# A minibinder for GDP-mannose pyrophosphatase

The target is GDP-mannose pyrophosphatase from Candidatus Brocadiales.

Target sequence: MKVIIKDTKREYDGFFKVDRVLLQHEKFDGSMSNEIDRLNFNRGDTVAVILYNKTNKSLVLIRQFRYPAYVDDGPGWLIECVAGIKDNGDISVAKKEVLEETGYKINDVKYLTQFYPSPGGCSERISVYLAYVETREEIKDEYFGTGNEDIEVIEIPLTKALEMVKNSEICDGKTIIGIYHLRDELEEE

Starting binder: QEYNPRLRLIYDEEENKVRVYIIIAGETVEELIFPLSTPFSDVLEEAHARGRELLREFNERLRQ

This is the structural model for those sequences.
Amino acid sequence: MKVIIKDTKREYDGFFKVDRVLLQHEKFDGSMSNEIDRLNFNRGDTVAVILYNKTNKSLVLIRQFRYPAYVDDGPGWLIECVAGIKDNGDISVAKKEVLEETGYKINDVKYLTQFYPSPGGCSERISVYLAYVETREEIKDEYFGTGNEDIEVIEIPLTKALEMVKNSEICDGKTIIGIYHLRDELEEE
Amino acid sequence: QEYNPRLRLIYDEEENKVRVYIIIAGETVEELIFPLSTPFSDVLEEAHARGRELLREFNERLRQ
Repeated sequence: MKVIIKDTKREYDGFFKVDRVLLQHEKFDGSMSNEIDRLNFNRGDTVAVILYNKTNKSLVLIRQFRYPAYVDDGPGWLIECVAGIKDNGDISVAKKEVLEETGYKINDVKYLTQFYPSPGGCSERISVYLAYVETREEIKDEYFGTGNEDIEVIEIPLTKALEMVKNSEICDGKTIIGIYHLRDELEEE
Repeated sequence: QEYNPRLRLIYDEEENKVRVYIIIAGETVEELIFPLSTPFSDVLEEAHARGRELLREFNERLRQ
């Protein structure tokens, strides 16, 4: 199906970006649409990592403030998997973010899934990976948090995390999707 | 140097308890114990509040 981009303009150019596009696309009847004006919240793509300790059957998650989650009496502080902005290599991003946010060192990651969190207004794609960790040795070598990030690390049994997803105590989309994919991975083994 | 607390939760079904280890700079500084039936949000709120107190005390010792 065809898409014709007529014009593109950067409407906002800060830390995040907003692009405006004038386009036409093929409709399901084969005709072309009228000219359509759309905004895109352009924040790049994300690498997310579900950290699991097979020995104690626990996830390593983080808690941090998210202003958009505070709006309109929202919880503000969310429990999330580790994530960072994708640059050139998903594995290198995963290793860096896991170390910086939790102090764990990981070697291998397993691809779980990719999805669009909010395609109605945002082009972001999130790629979710699984990595296994061992608790005791990495705790002793725990890395400092960065001076500009206020991140709390929370280690939670998977069974409890699943209850928290049901109760909306874990309500971050990439984290929910990652937790359910982890459950399915563990059931297939 | 600034540290964030780490919380490790252990659900001990045999003893019917939730154990929460509060960890600062790689060391367990306190253990909290809750009944297994305690809502997770209550466990987290109390552990987080206690972690903040312990972090303040830890940082004061570093400045001395």

Every structure and binding effect described here is computed, not measured.

## The binder's first two strands

Design 1, p.Arg6Glu + p.Leu7Asn + p.Leu9Phe, is predicted to be neutral. Binder position 6 stays marginal to the interface, Asn7 adds a hydrogen bond to target Glu152, and Phe9 reaches that residue while keeping contact with target Ile154. The backbone pairing with target Val153 and Glu155 persists, and the added contacts bring no net gain. The starting binder remains the working design.

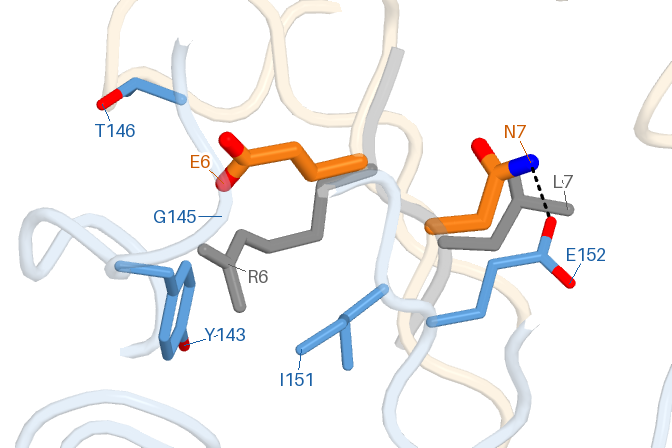
Mutations p.Arg6Glu and p.Leu7Asn near target Ile151 and Glu152, with old side chains gray, new ones orange and target residues blue. Here and below, any dashes link polar atoms that lie close in one sampled model; the description keeps to bonds found in a majority of the models.

Design 2, p.Gln1Gly + p.Arg8Trp + p.Ile23Leu, has higher predicted affinity and becomes the working design. On the binder's first strand, Trp8 trades arginine's salt bridge with target Glu155 for a hydrogen bond and lies against target Thr102, Arg136, Ile139 and Val153. On the second strand, Leu23 settles against target Ile139, Lys140 and Asp141, where isoleucine only grazed Ile139. Binder Gly26 gains a backbone hydrogen bond to Asp141, while position 1 stays free. Broader nonpolar burial probably helps, though no mutation is tested alone.

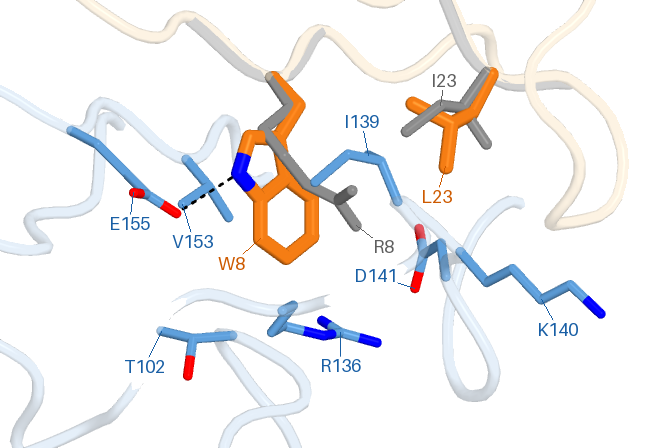
Mutations p.Arg8Trp and p.Ile23Leu with target Thr102, Ile139, Asp141, Val153 and Glu155.

Design 3, p.Glu2Asp + p.Leu7Arg + p.Gly26Tyr + p.Glu27Gln, is a poorer predicted binder and is dropped. Binder Arg7 gains a salt bridge with target Glu152, but Gln27 forfeits one with target Lys140. Tyr26 touches target Asp141 and Phe144 without glycine's backbone hydrogen bond, and position 2 makes no lasting contact. The losses around the binder's loop may outweigh the new ion pair.

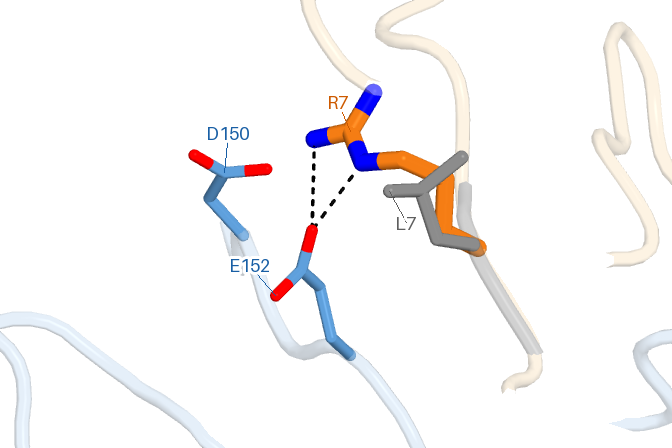
Mutation p.Leu7Arg beside target Asp150 and Glu152.

## The surface around target Ile139

With p.Glu2Gly + p.Arg6Gln + p.Leu23Lys, design 4 shows a large predicted loss and is discarded. In the working design, binder Arg6 forms a salt bridge with target Asp141 and touches Phe144 and Ile151; glutamine retains only Phe144. Lys23 replaces leucine's packing with a hydrogen bond to the target's Ile139 backbone. Binder Trp8 and Gly26 also lose their hydrogen bonds, suggesting that the whole patch loosens.

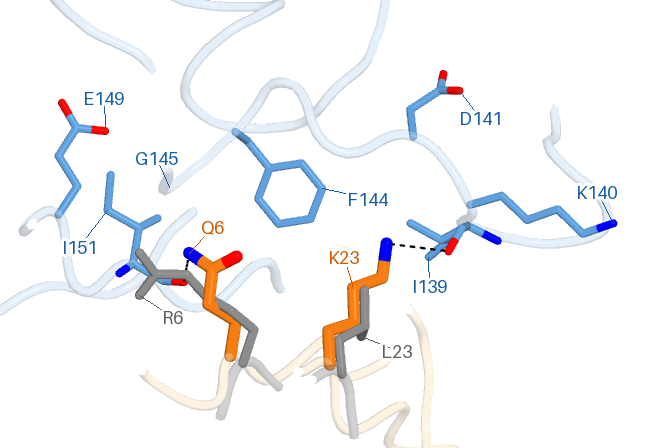
Mutations p.Arg6Gln and p.Leu23Lys near target Ile139, Asp141 and Phe144.

Design 5, p.Trp8Arg + p.Leu23Ile + p.Thr28Val, is inferior by the score and is not kept. Binder Arg8 recovers its salt bridge with target Glu155, but leaves Ile139 and sits near the like charge of target Arg136. Ile23 makes only glancing contact. Val28 touches target Ile139 but lacks the hydroxyl with which threonine bonded to its backbone. This partial reversal supports the value of Trp8 and Leu23, although the third mutation clouds the comparison.

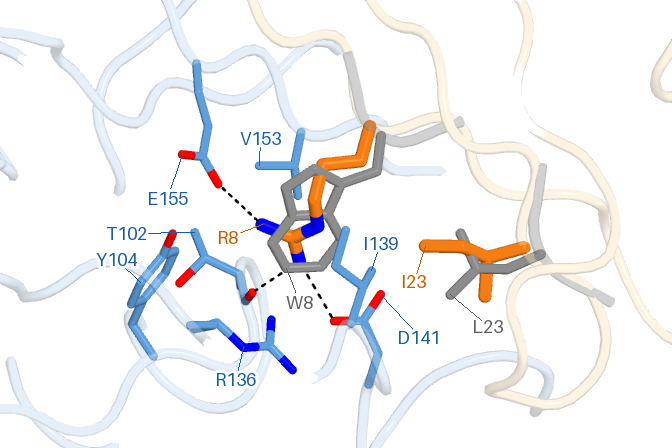
Mutations p.Trp8Arg and p.Leu23Ile with target Arg136, Ile139 and Glu155.

## The two ends of the paired strands

For design 6, p.Leu7Val + p.Tyr11Arg + p.Glu13Gln + p.Glu27Arg, predicted affinity is far lower. No reliable binding mode emerges, and the design is dropped. Binder Tyr11 had rested against target Ile156, Pro157 and Lys160, and Glu27 had paired with target Lys140. Arginines at both positions would bring positive charge toward lysines, a plausible but unconfirmed cause.

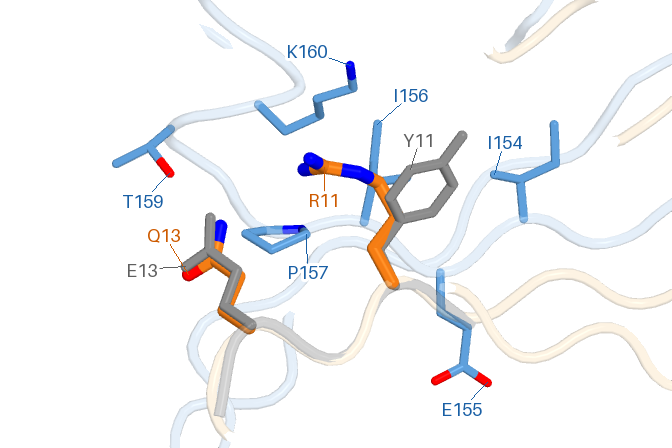
Mutations p.Tyr11Arg and p.Glu13Gln, overlaid on the earlier pose near target Pro157, Thr159 and Lys160.

Design 7, p.Glu2Lys + p.Pro5Phe, yields a predicted gain and takes over as the working design. Neither position in the binder's N-terminal loop held the target before; now Lys2 meets target Thr146 and Phe5 brushes Phe144. Binder Trp8 also gains target Tyr104, and Ile10 gains Ile139. The direct additions are modest, so better seating of the first strand may contribute.

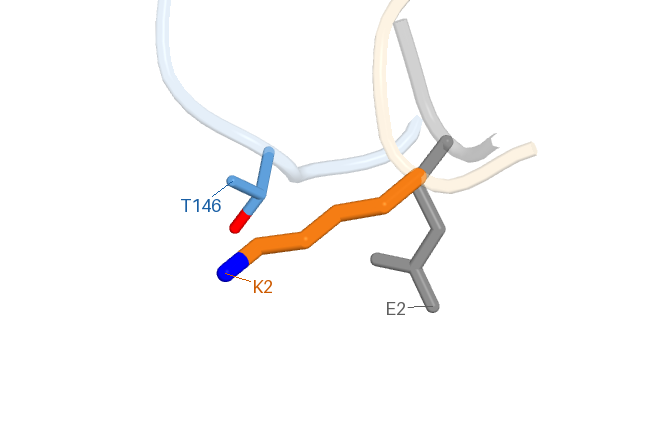
Mutation p.Glu2Lys beside target Thr146.

## The second strand and its neighbors

Design 8, p.Leu7Lys + p.Leu23Gln, is predicted to be strongly deleterious and is set aside. The complex cannot be modelled with confidence. Both binder leucines had supplied packing, Leu7 against target Glu152 and Leu23 against Ile139, Lys140 and Asp141. Polar replacements may cover these surfaces poorly, but their effects cannot be separated.

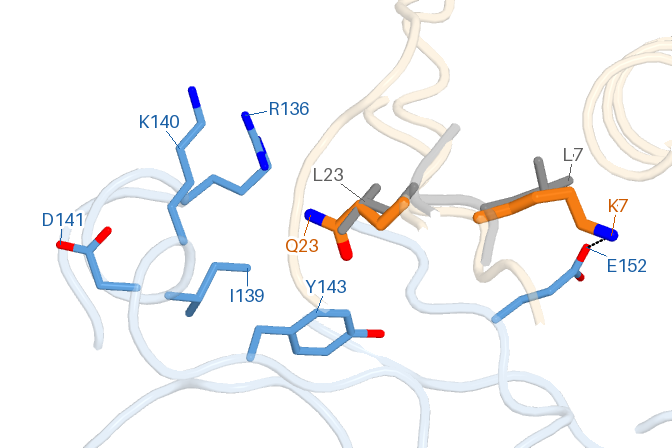
Mutations p.Leu7Lys and p.Leu23Gln with target Ile139, Lys140, Asp141 and Glu152.

Design 9, p.Arg6Tyr + p.Leu23Asn, is a much poorer predicted binder, so the working design stands. Binder Tyr6 keeps target Phe144 but loses arginine's salt bridge with Asp141 and its hydrogen bonds to the backbone of target Glu101 and Ile151. Asn23 scarcely reaches target Ile139, and the hydrogen bonds from binder Gly26 and Thr28 disappear. As in design 4, changing positions 6 and 23 together seems to unsettle their neighbors.

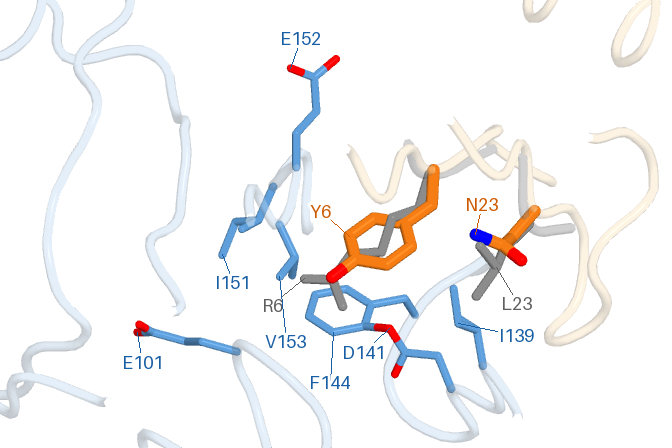
Mutations p.Arg6Tyr and p.Leu23Asn near target Glu101, Ile139, Asp141 and Phe144.

## The first strand and flanking loops

A large predicted loss follows p.Leu9His + p.Ile10Phe + p.Tyr11Val in design 10, which is not retained. Its placement on the target is uncertain. These binder residues had covered target Ile154, Ile139 and Ile156, respectively. A more polar residue at 9, a bulkier one at 10 and a smaller one at 11 could each spoil that fit.

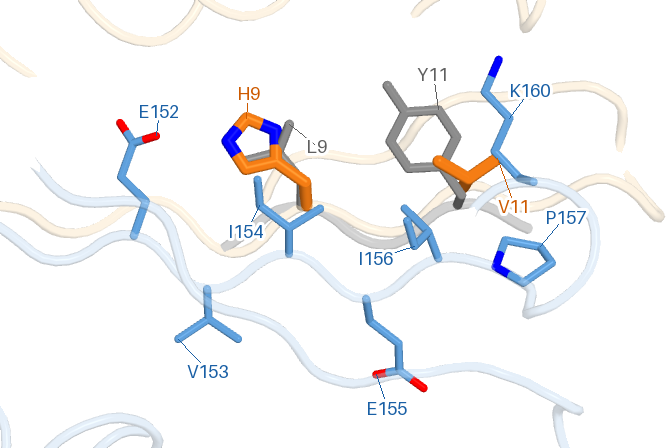
Mutations p.Leu9His and p.Tyr11Val with target Ile154, Ile156 and Lys160.

Design 11, p.Phe5Gln + p.Ile10Thr + p.Gly26Tyr + p.Glu27Gln, is far inferior by the score and is dropped. No dependable pose is available to explain why. It repeats the mutations at 26 and 27 from design 3, and binder Thr10 offers target Ile139 less nonpolar surface than isoleucine did.

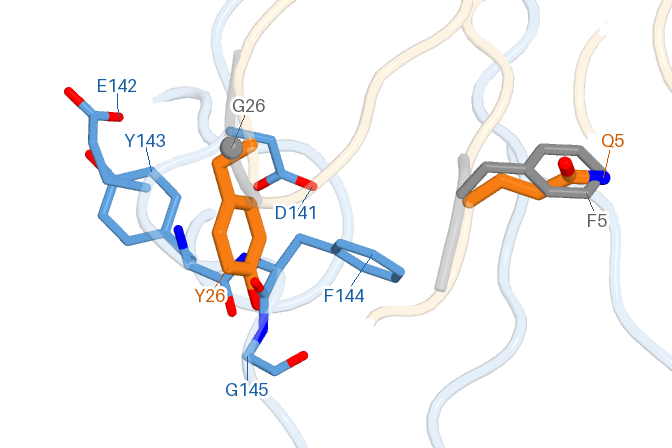
Mutations p.Phe5Gln and p.Gly26Tyr, overlaid on the earlier pose near target Asp141 and Phe144.

Predicted affinity is lower for design 12, p.Asn4Pro + p.Leu7Met + p.Glu27Asp + p.Phe40Ile, which is also left behind. Binder Met7 preserves leucine's contacts, and Pro4 leans on target Phe144 as Arg6 leaves it. The shorter Asp27 hardly reaches target Lys140. In the binder's helix, Ile40 keeps target Ile154 but exchanges Ile79 for Met164. Reduced reach at 27 and 40 may account for the loss.

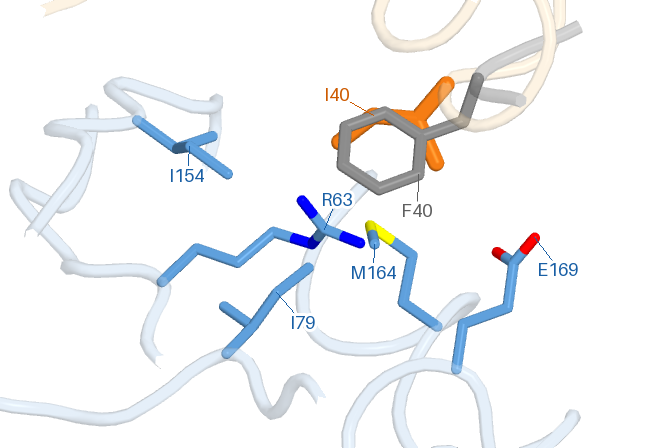
Mutation p.Phe40Ile among target Ile79, Ile154 and Met164.

Design 13, p.Leu7Phe + p.Glu27Met, has much lower predicted affinity and is rejected. Without a trustworthy pose, the cause remains open. Binder Phe7 would put a rigid ring beside target Glu152, while Met27 removes the negative charge near target Lys140.

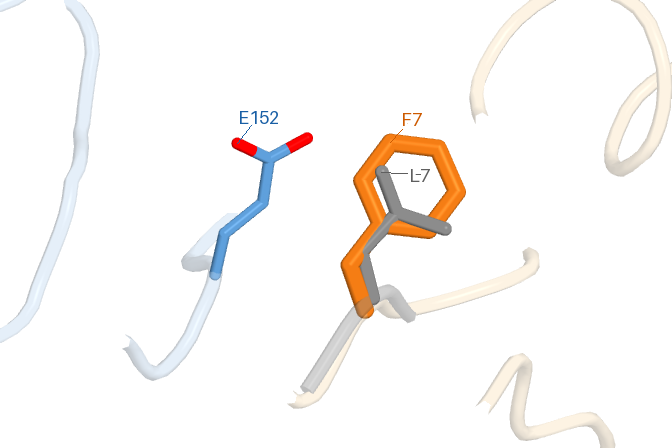
Mutation p.Leu7Phe, overlaid on the earlier pose beside target Glu152.

Design 14, p.Leu7Met + p.Tyr11Glu + p.Leu23Lys + p.Glu27Tyr, is predicted to be highly deleterious and goes no further. It too lacks a well-defined complex. Charged side chains replace binder Tyr11 and Leu23, which had covered target Ile156 and Ile139. Any attraction between Glu11 and target Lys160 appears insufficient to compensate.

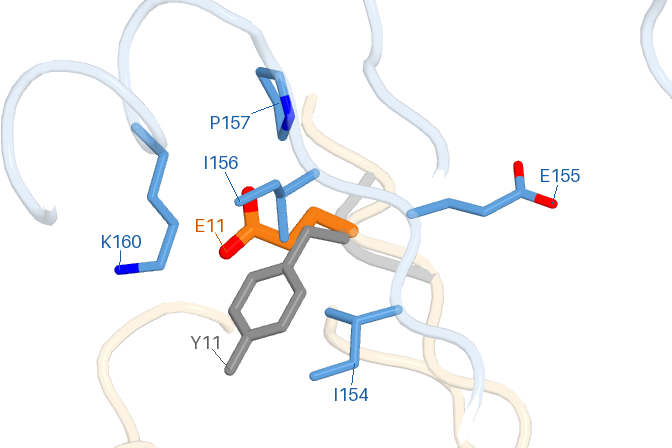
Mutation p.Tyr11Glu, overlaid on the earlier pose near target Ile156 and Lys160.

Design 15, p.Lys2Leu + p.Asn4Trp + p.Phe5Val + p.Arg6Ser, brings a large predicted loss and is not adopted. Binder Trp4 gains target Phe144 and Gly145, but Leu2 releases Thr146 and Val5 only skims Asp150. Ser6 loses arginine's salt bridge and hydrogen bonds. Replacing Arg6 was tolerated in design 1, when it was scarcely engaged, so its value probably depends on the surrounding interface.

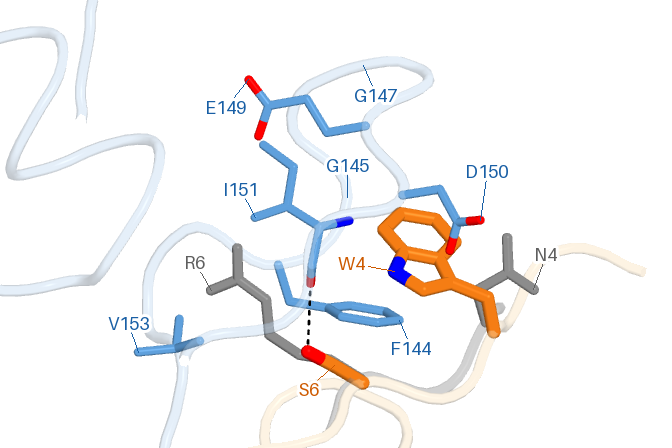
Mutations p.Asn4Trp and p.Arg6Ser near target Phe144, Gly145 and Ile151.

## Aromatic side chains across the interface

Design 16, p.Tyr21Phe + p.Leu36Tyr + p.Glu45Ala + p.Glu46His, is a better predicted binder and becomes the working design. Binder Phe21 touches target Ile139 as tyrosine did, and Tyr36 makes light new contact with target Pro157 and Lys160. Helix positions 45 and 46 remain off the target. These contacts do not clearly explain the gain.

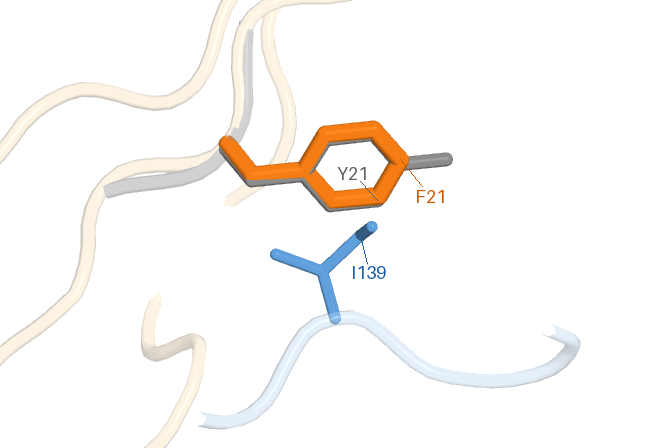
Mutation p.Tyr21Phe beside target Ile139.

Design 17, p.Trp8Leu + p.Ile10Phe + p.Tyr11Glu + p.Phe21Leu, is far inferior by the score and is discarded. Its docking is unresolved. Three of the mutated binder positions had converged on target Ile139, and Leu8 cannot supply tryptophan's hydrogen bond to target Glu155. Disruption of this cluster, together with removal of the Tyr11 ring, is a likely explanation.

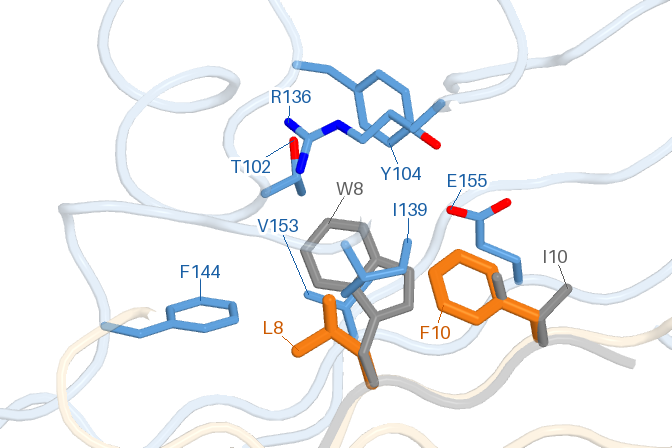
Mutations p.Trp8Leu and p.Ile10Phe, overlaid on the earlier pose near target Tyr104, Ile139 and Glu155.

## What the target asks of a binder

Design 16 is the best overall, with a confidently modelled interface and far higher predicted affinity than the starting binder. It combines the mutations of designs 2, 7 and 16.

Final binder: GKYNFRLWLIYDEEENKVRVFILIAGETVEELIFPYSTPFSDVLAHAHARGRELLREFNERLRQ

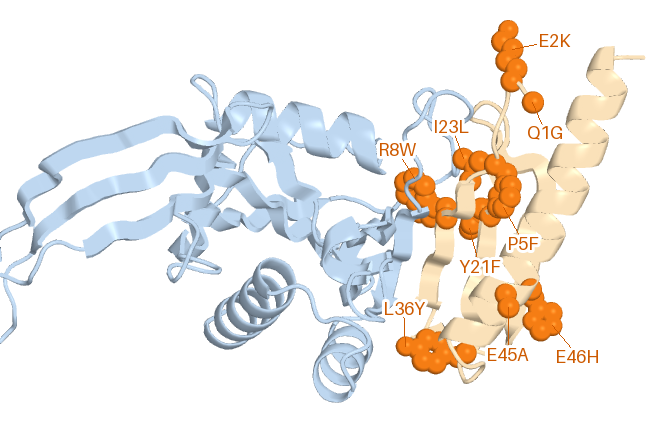
The final complex, with the target pale blue, the binder pale orange and side chains that differ from the start as orange spheres.

The predictions favor a binder strand whose residues 7, 9 and 11 pair through the backbone with target Val153 and Glu155. On one face, Leu7, Leu9 and Tyr11 cover target Glu152, Ile154 and Ile156, supported from the binder's helix by Phe40 against target Ile79 and His48 against Glu152. On the other, nonpolar side chains surround target Ile139: a large, hydrogen-bonding aromatic at 8, isoleucine at 10, an aromatic at 21 and leucine at 23.

At the rim, the predictions favor binder Arg6 reaching the backbone of target Ile151, Gly26 bonding to the Asp141 backbone, Glu27 beside Lys140, and a Thr28 hydroxyl for the Ile139 backbone. They disfavor polar residues at 23, loss of the ring at 8 or 11, replacement of Glu27, and trading established packing for a possible salt bridge. Because the mutations always come in groups, each of these preferences is an inference.